Student: The target is a nuclear transport factor 2 family protein from Dyadobacter, or possibly one domain of it.

Target sequence: MKHLPFFRKMARALFFGLFSSISFLTSAQGADANMRLKDFFINLDDQHNRAMEQKDSATLGYLFADRYINCTPNGEINDKTAEIKTLVLGTWKSVERIASEYDIFAFSDEVASLTLTKKIRIETPIGEKILYVRRTTVYKKIDKRWQAISGQGTMILPKPLGF

Starting minibinder: MDEELKKLLEEVKEELEKTKNDVKKQKLKDLIMYYAIPEAEEEIDEEEEKRLKEYSKKVLSEN

What is the site like?

Tutor: It spans strands, loops and part of a helix. The target offers the T124, P125 and I126 loop, nonpolar L131 and M155, and charged E76 and K129. Residues numbered up to 63 here are the binder's, and higher ones are the target's. All structures and outcomes come from computed predictions, not measurements. Each round modifies the template, the best design so far, and is compared with it.

Student: What does E to T at position 48 do?

Tutor: Computed binding goes down. E48, in the binder's third helix, forms a salt bridge with target K129. Threonine is shorter and uncharged, so losing that pairing may be the cost, though the variant cannot be placed reliably.

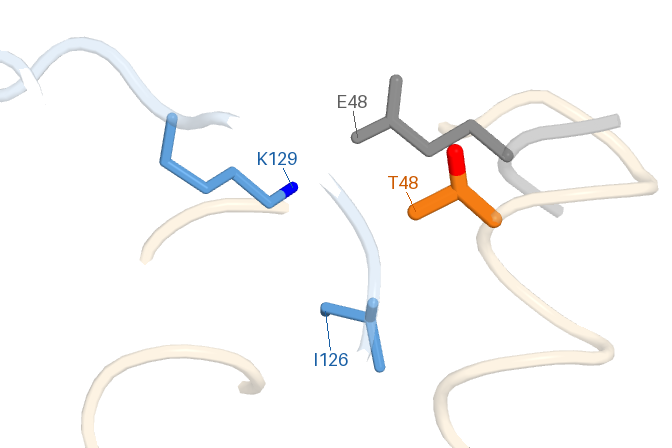
E to T at position 48 near target I126 and K129, with the old side chain gray, the new one orange and target residues blue. In every panel, a dashed line is a polar contact in that particular model; some don't hold up in repeat predictions, and the text doesn't count them.

Student: How about K to Y at position 29, I to Q at 37 and Y to L at 55?

Tutor: Predicted binding is much weaker, with no dependable arrangement. In the template, K29 pairs with target E76, I37 rests against K129 and L131, and Y55 lies on P125 and I126. A charge, a nonpolar side chain and a ring go together, so none can be singled out.

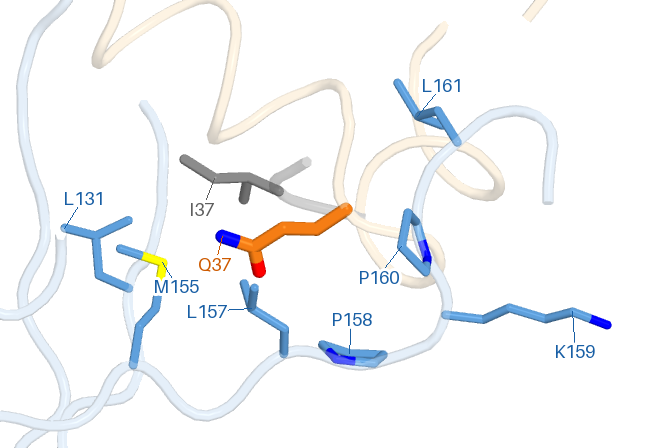
I to Q at position 37, overlaid on the earlier pose, near target L131, M155 and L157.

Student: And Y to F at position 55 alone?

Tutor: It is predicted to bind worse, and its placement is uncertain. Phenylalanine keeps the ring that meets target P125 and I126, dropping only the hydroxyl, so the known contacts don't explain this.

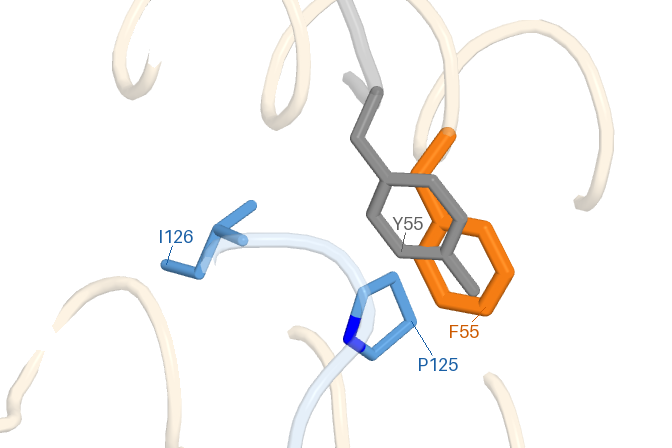
Y to F at position 55 beside target P125 and I126.

Student: What follows from A to K at position 36?

Tutor: Predicted affinity decreases. In the second helix, A36 only grazes target L157, while lysine brushes several residues, including N74 and M155. The binder shifts, gaining a salt bridge from D22 to K85 but losing those from K29 to E76 and E39 to K129, perhaps a poor trade.

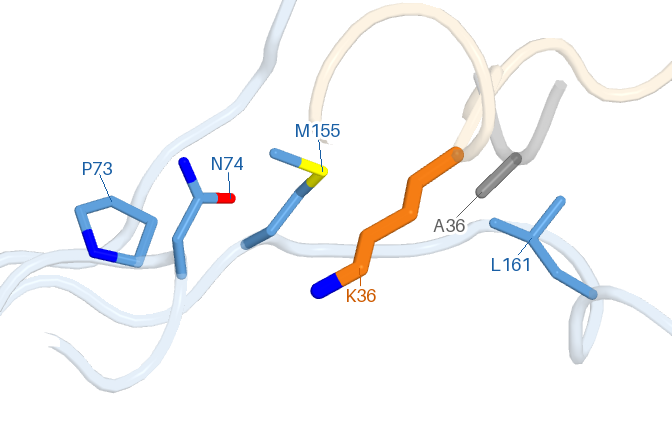
A to K at position 36 near target P73, N74, M155 and L161.

Student: What about M to F at position 33, P to L at 38 and I to L at 44?

Tutor: Computed binding is about level, so the template stays. F33 keeps methionine's contact with target M155 and adds N74. L38 gives up proline's contacts with L157 and P158, and loop position 44 has no lasting partner either way. As the binder moves, A40, E41 and E42 gain contacts while I37 and E39 lose theirs, so the effects may cancel.

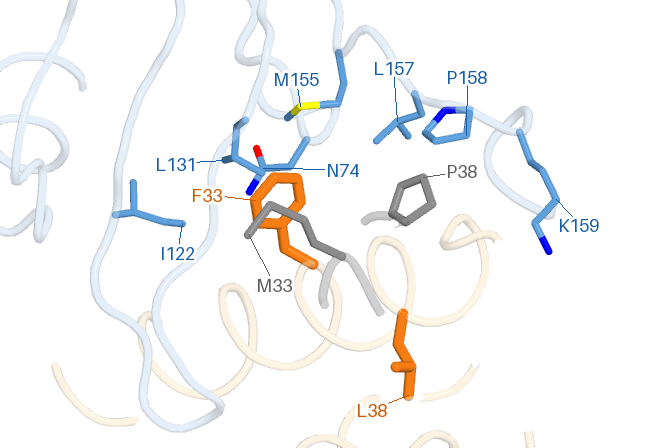
M to F at position 33 and P to L at 38, with target N74, M155, L157 and P158.

Student: Suppose the only replacement is P to V at position 38?

Tutor: That is predicted to stabilize the complex, and it becomes the template. Valine just skims target I126, whereas proline lies against L157 and P158. The binder repositions: A40 reaches L157, E41 takes over from E39 in pairing with K129, and I37 and Y55 lose touch with K129 and I126 respectively. The benefit probably comes from this new fit more than valine's own contact.

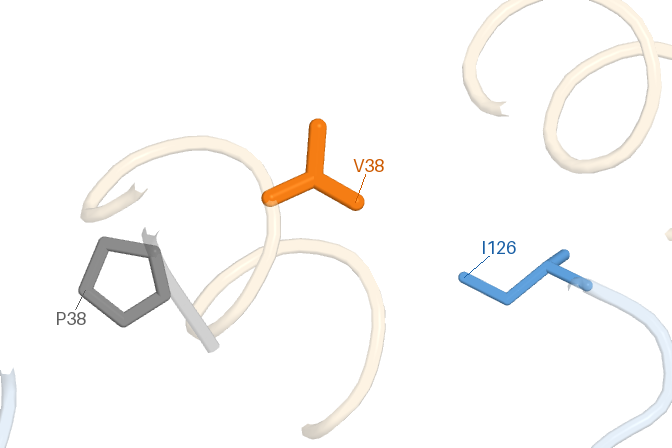
P to V at position 38 near target I126, with the old binder overlaid on the new pose.

Student: How does A to W at position 40 fare?

Tutor: Predicted binding is weaker. Tryptophan keeps alanine's contact with target L157 and adds P158, but binder Y34 loses I126. Bulk at the end of the second helix may disturb packing elsewhere.

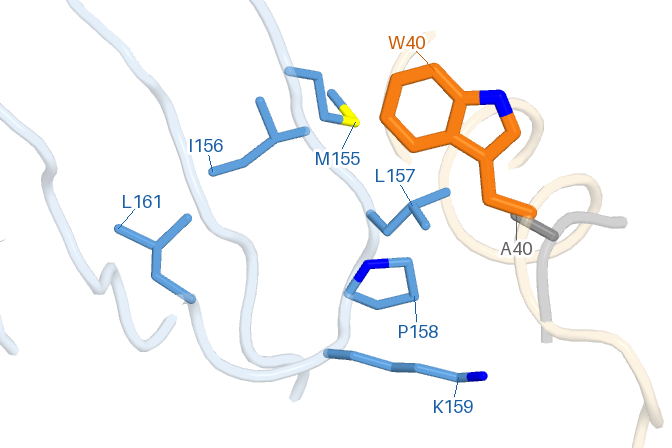
A to W at position 40 beside target L157 and P158.

Student: And A to K at position 36, on this template?

Tutor: Computed binding goes up, and K36 is carried forward. A glancing contact with target L161 becomes one with L157, which hardly explains it. Still, the same replacement has the opposite outcome on the starting design, so the fit that comes with V38 may accommodate lysine better.

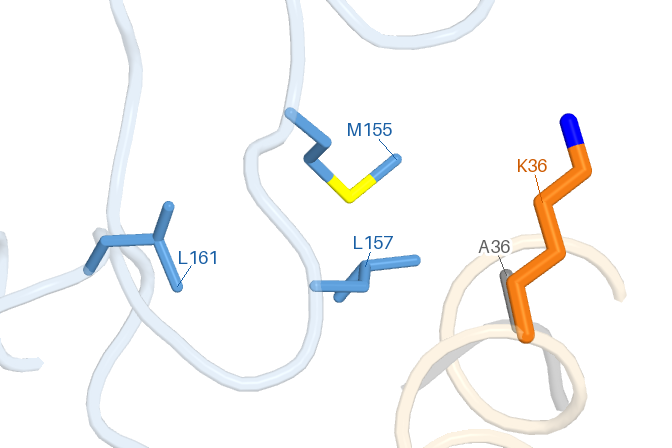
A to K at position 36 near target M155, L157 and L161.

Student: What of M to W at position 33, A to W at 40 and Y to M at 55?

Tutor: Predicted affinity decreases sharply, and no trustworthy pose emerges. The template has M33 against target N74 and M155, A40 against L157 and Y55 against P125. Two tryptophans could crowd the interface, but only W40 has a separate result.

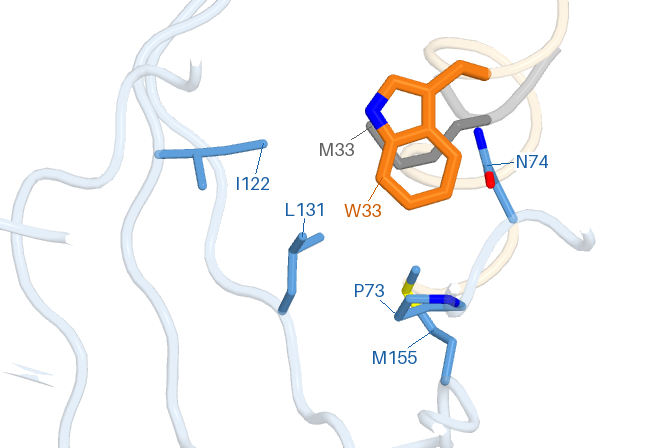
M to W at position 33 near target N74, L131 and M155.

Student: Then M to N at position 33, Y to T at 34 and I to M at 37?

Tutor: This variant is predicted to bind far worse. N33 keeps target N74 but loses M155, T34 keeps P125 and I126 but loses T124, and M37 only brushes L131, where isoleucine sits snugly. The salt bridge from E41 to K129 also goes, among other changes. Thinner nonpolar packing along the second helix is a plausible shared cause.

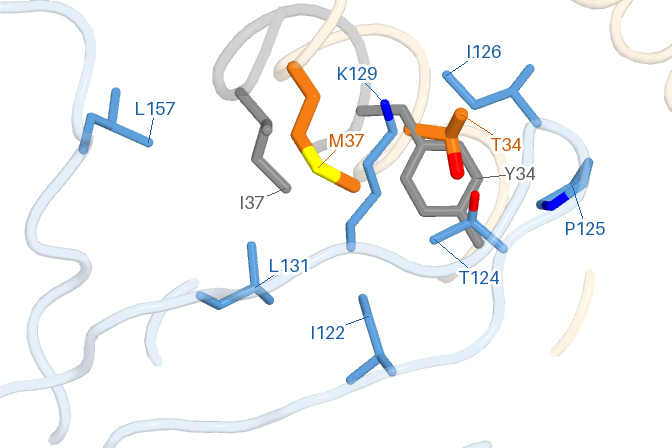
Y to T at position 34 and I to M at 37, with target T124, P125, I126 and L131.

Student: What happens with Y to H at position 34, I to V at 37 and E to K at 48?

Tutor: Computed binding goes down steeply, leaving the binder's position unclear. Smaller side chains replace those covering the target's T124 to I126 loop and L131, and a positive charge replaces a partner of K129. Any of these could contribute.

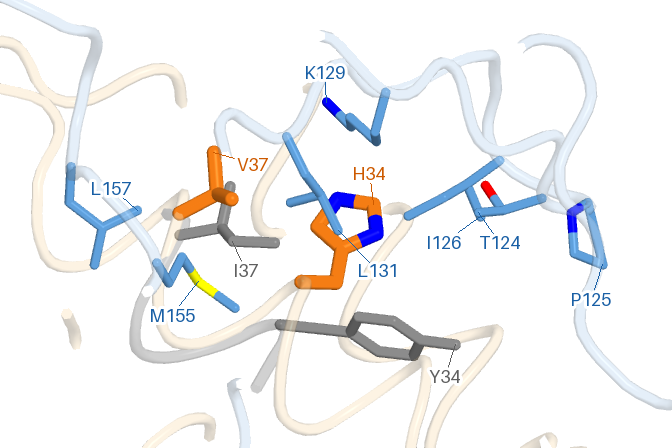
Y to H at position 34 and I to V at 37, near target T124, P125, I126 and L131.

Student: And Y to N at position 34 by itself?

Tutor: It is predicted to destabilize the complex greatly. Asparagine still meets target T124 and I126 but loses P125, while binder I37 slips from L131 to K129. Aromatic rings pack well against proline, and a small amide probably cannot cover this loop as tyrosine does.

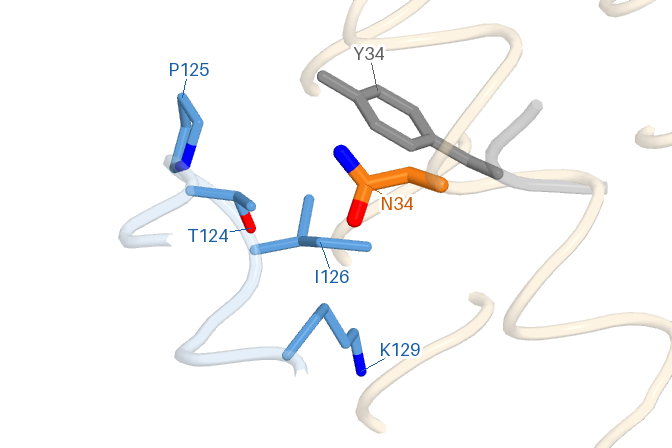
Y to N at position 34 beside target T124, P125 and I126.

Student: How about M to K at position 33, Y to D at 34 and E to M at 48?

Tutor: Predicted binding is far weaker, without a credible pose. Charges replace the side chains lying on target M155 and P125, and a salt bridge to K129 becomes impossible at 48. Burying charge is generally costly, though these effects cannot be separated.

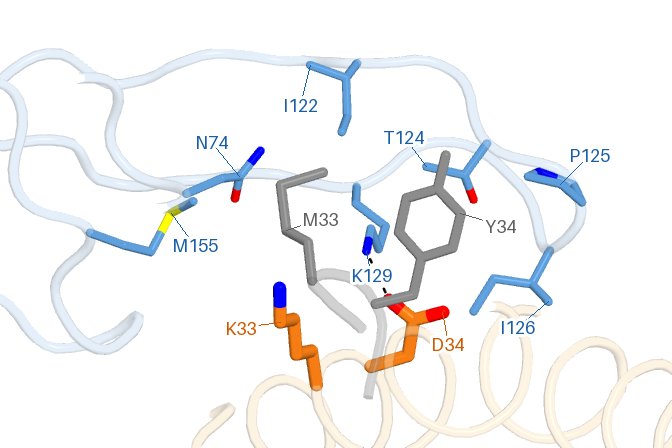
Y to D at position 34 and M to K at 33, near target N74, P125, I126 and M155.

Student: What does I to E at position 37 bring?

Tutor: A large decrease in predicted affinity. Isoleucine sits against target L131, and the glutamate variant finds no reliable placement. Although K129 is nearby, this spot seems to need nonpolar packing more than an opposite charge.

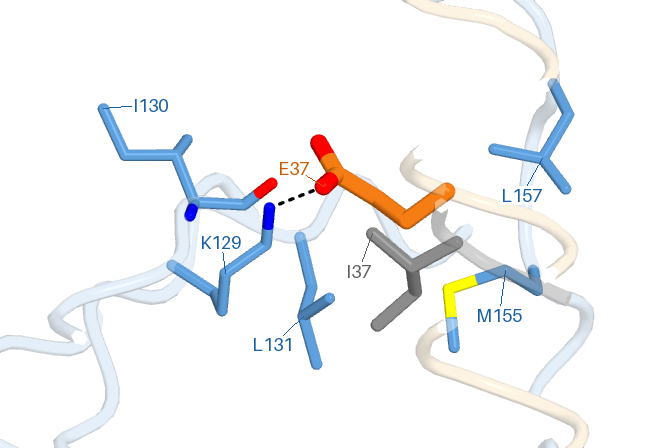
I to E at position 37 near target K129, L131 and M155.

Student: And E to K at position 48 alone?

Tutor: Computed binding goes down a long way. The salt bridge with target K129 gives way to two positive charges close together. Binder K29 and K36 gain hydrogen bonds to N74, but these apparently cannot offset the repulsion.

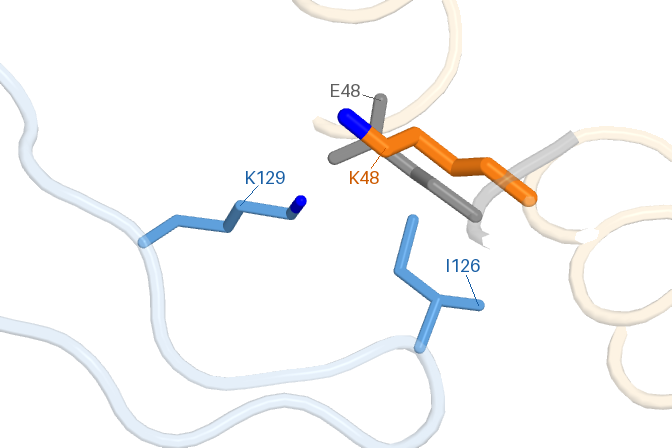
E to K at position 48 beside target I126 and K129.

Student: What about M to F at position 33, E to T at 48 and Y to F at 55?

Tutor: Predicted binding is stronger, and all three enter the template. F33 adds target L131 to methionine's contacts with N74 and M155. T48 replaces the salt bridge to K129 with a hydrogen bond, and F55 keeps P125 while adding T91. Binder K27 also meets T91, and D30 hydrogen-bonds to it. The broader interface may explain the gain, but no single replacement earns the credit. T48 and F55 are each unfavorable alone on the starting design, so context appears to matter.

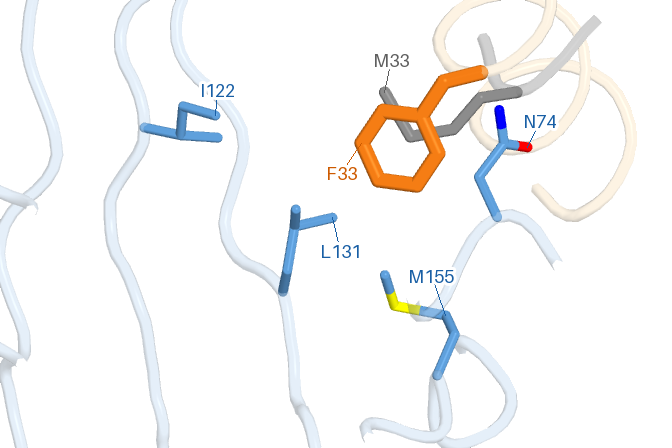
M to F at position 33 among target N74, I122, L131 and M155.

Student: What is the effect of L to N at position 52?

Tutor: The design is predicted to bind much worse, and its pose is unresolved. From the third helix, leucine lies against target I126. Polar asparagine is presumably a poor partner for that hydrocarbon side chain.

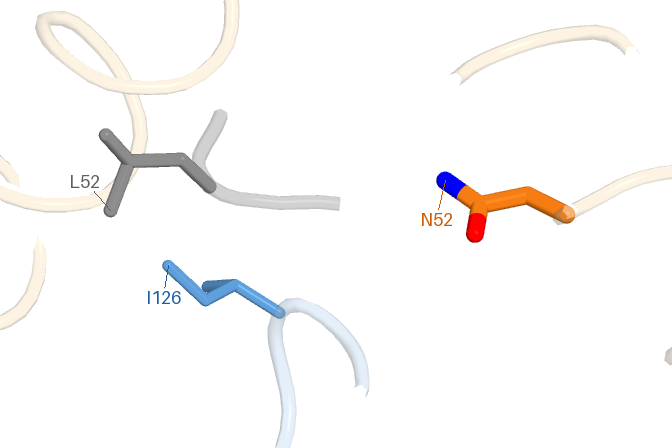
L to N at position 52, overlaid on the earlier pose, beside target I126.

Student: And D to Y at position 30?

Tutor: Predicted affinity decreases substantially. Aspartate hydrogen-bonds to both the backbone and side chain of target T91, while tyrosine makes no persistent contact. Binder K27, Y34 and F55 lose T91 too, suggesting that D30 anchors that whole cluster.

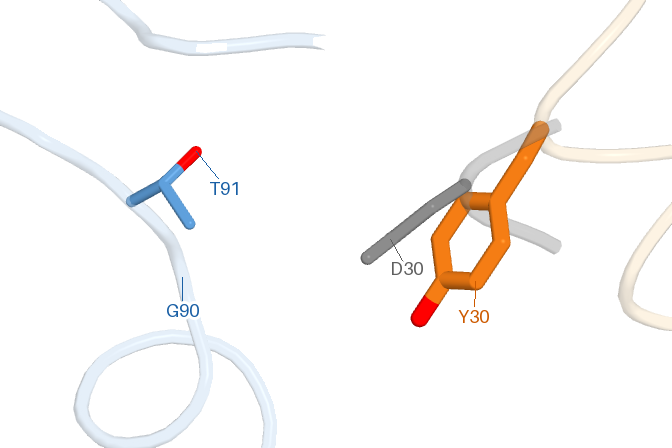
D to Y at position 30 near target G90 and T91.

Student: Which design is best overall?

Tutor: The template with F33, K36, V38, T48 and F55. Its predicted binding is far stronger than the starting design's, and its modelled interface is confident.

Final sequence: MDEELKKLLEEVKEELEKTKNDVKKQKLKDLIFYYKIVEAEEEIDEETEKRLKEFSKKVLSEN

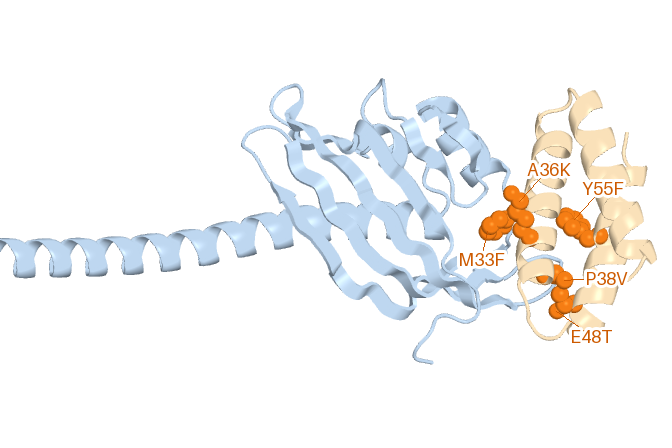
The whole final complex, with the target pale blue, the binder pale orange and side chains differing from the start as orange spheres.

Student: So what does this target want from a binder?

Tutor: The predictions favor a nonpolar center: aromatic Y34 over the target's T124 to I126 loop, I37 against L131, and L52 against I126. In combination, they also favor F33 on L131 and M155, and F55 on T91 and P125. Valine suits position 38, apparently through the overall fit.

Around that center, they favor a short hydrogen-bond acceptor, D30, at target T91. Target K129 is met by acidic E41 and by position 48, where glutamate or, in the right setting, threonine serves. In the final model K36 hydrogen-bonds to N74, while D22, K29 and E42 pair with K85, E76 and K159, although those salt bridges are not tested individually.

The predictions disfavor small polar or charged side chains at 34, 37 and 52, bulky rings at 30 and 40, and a positive charge at 48 facing the target's K129.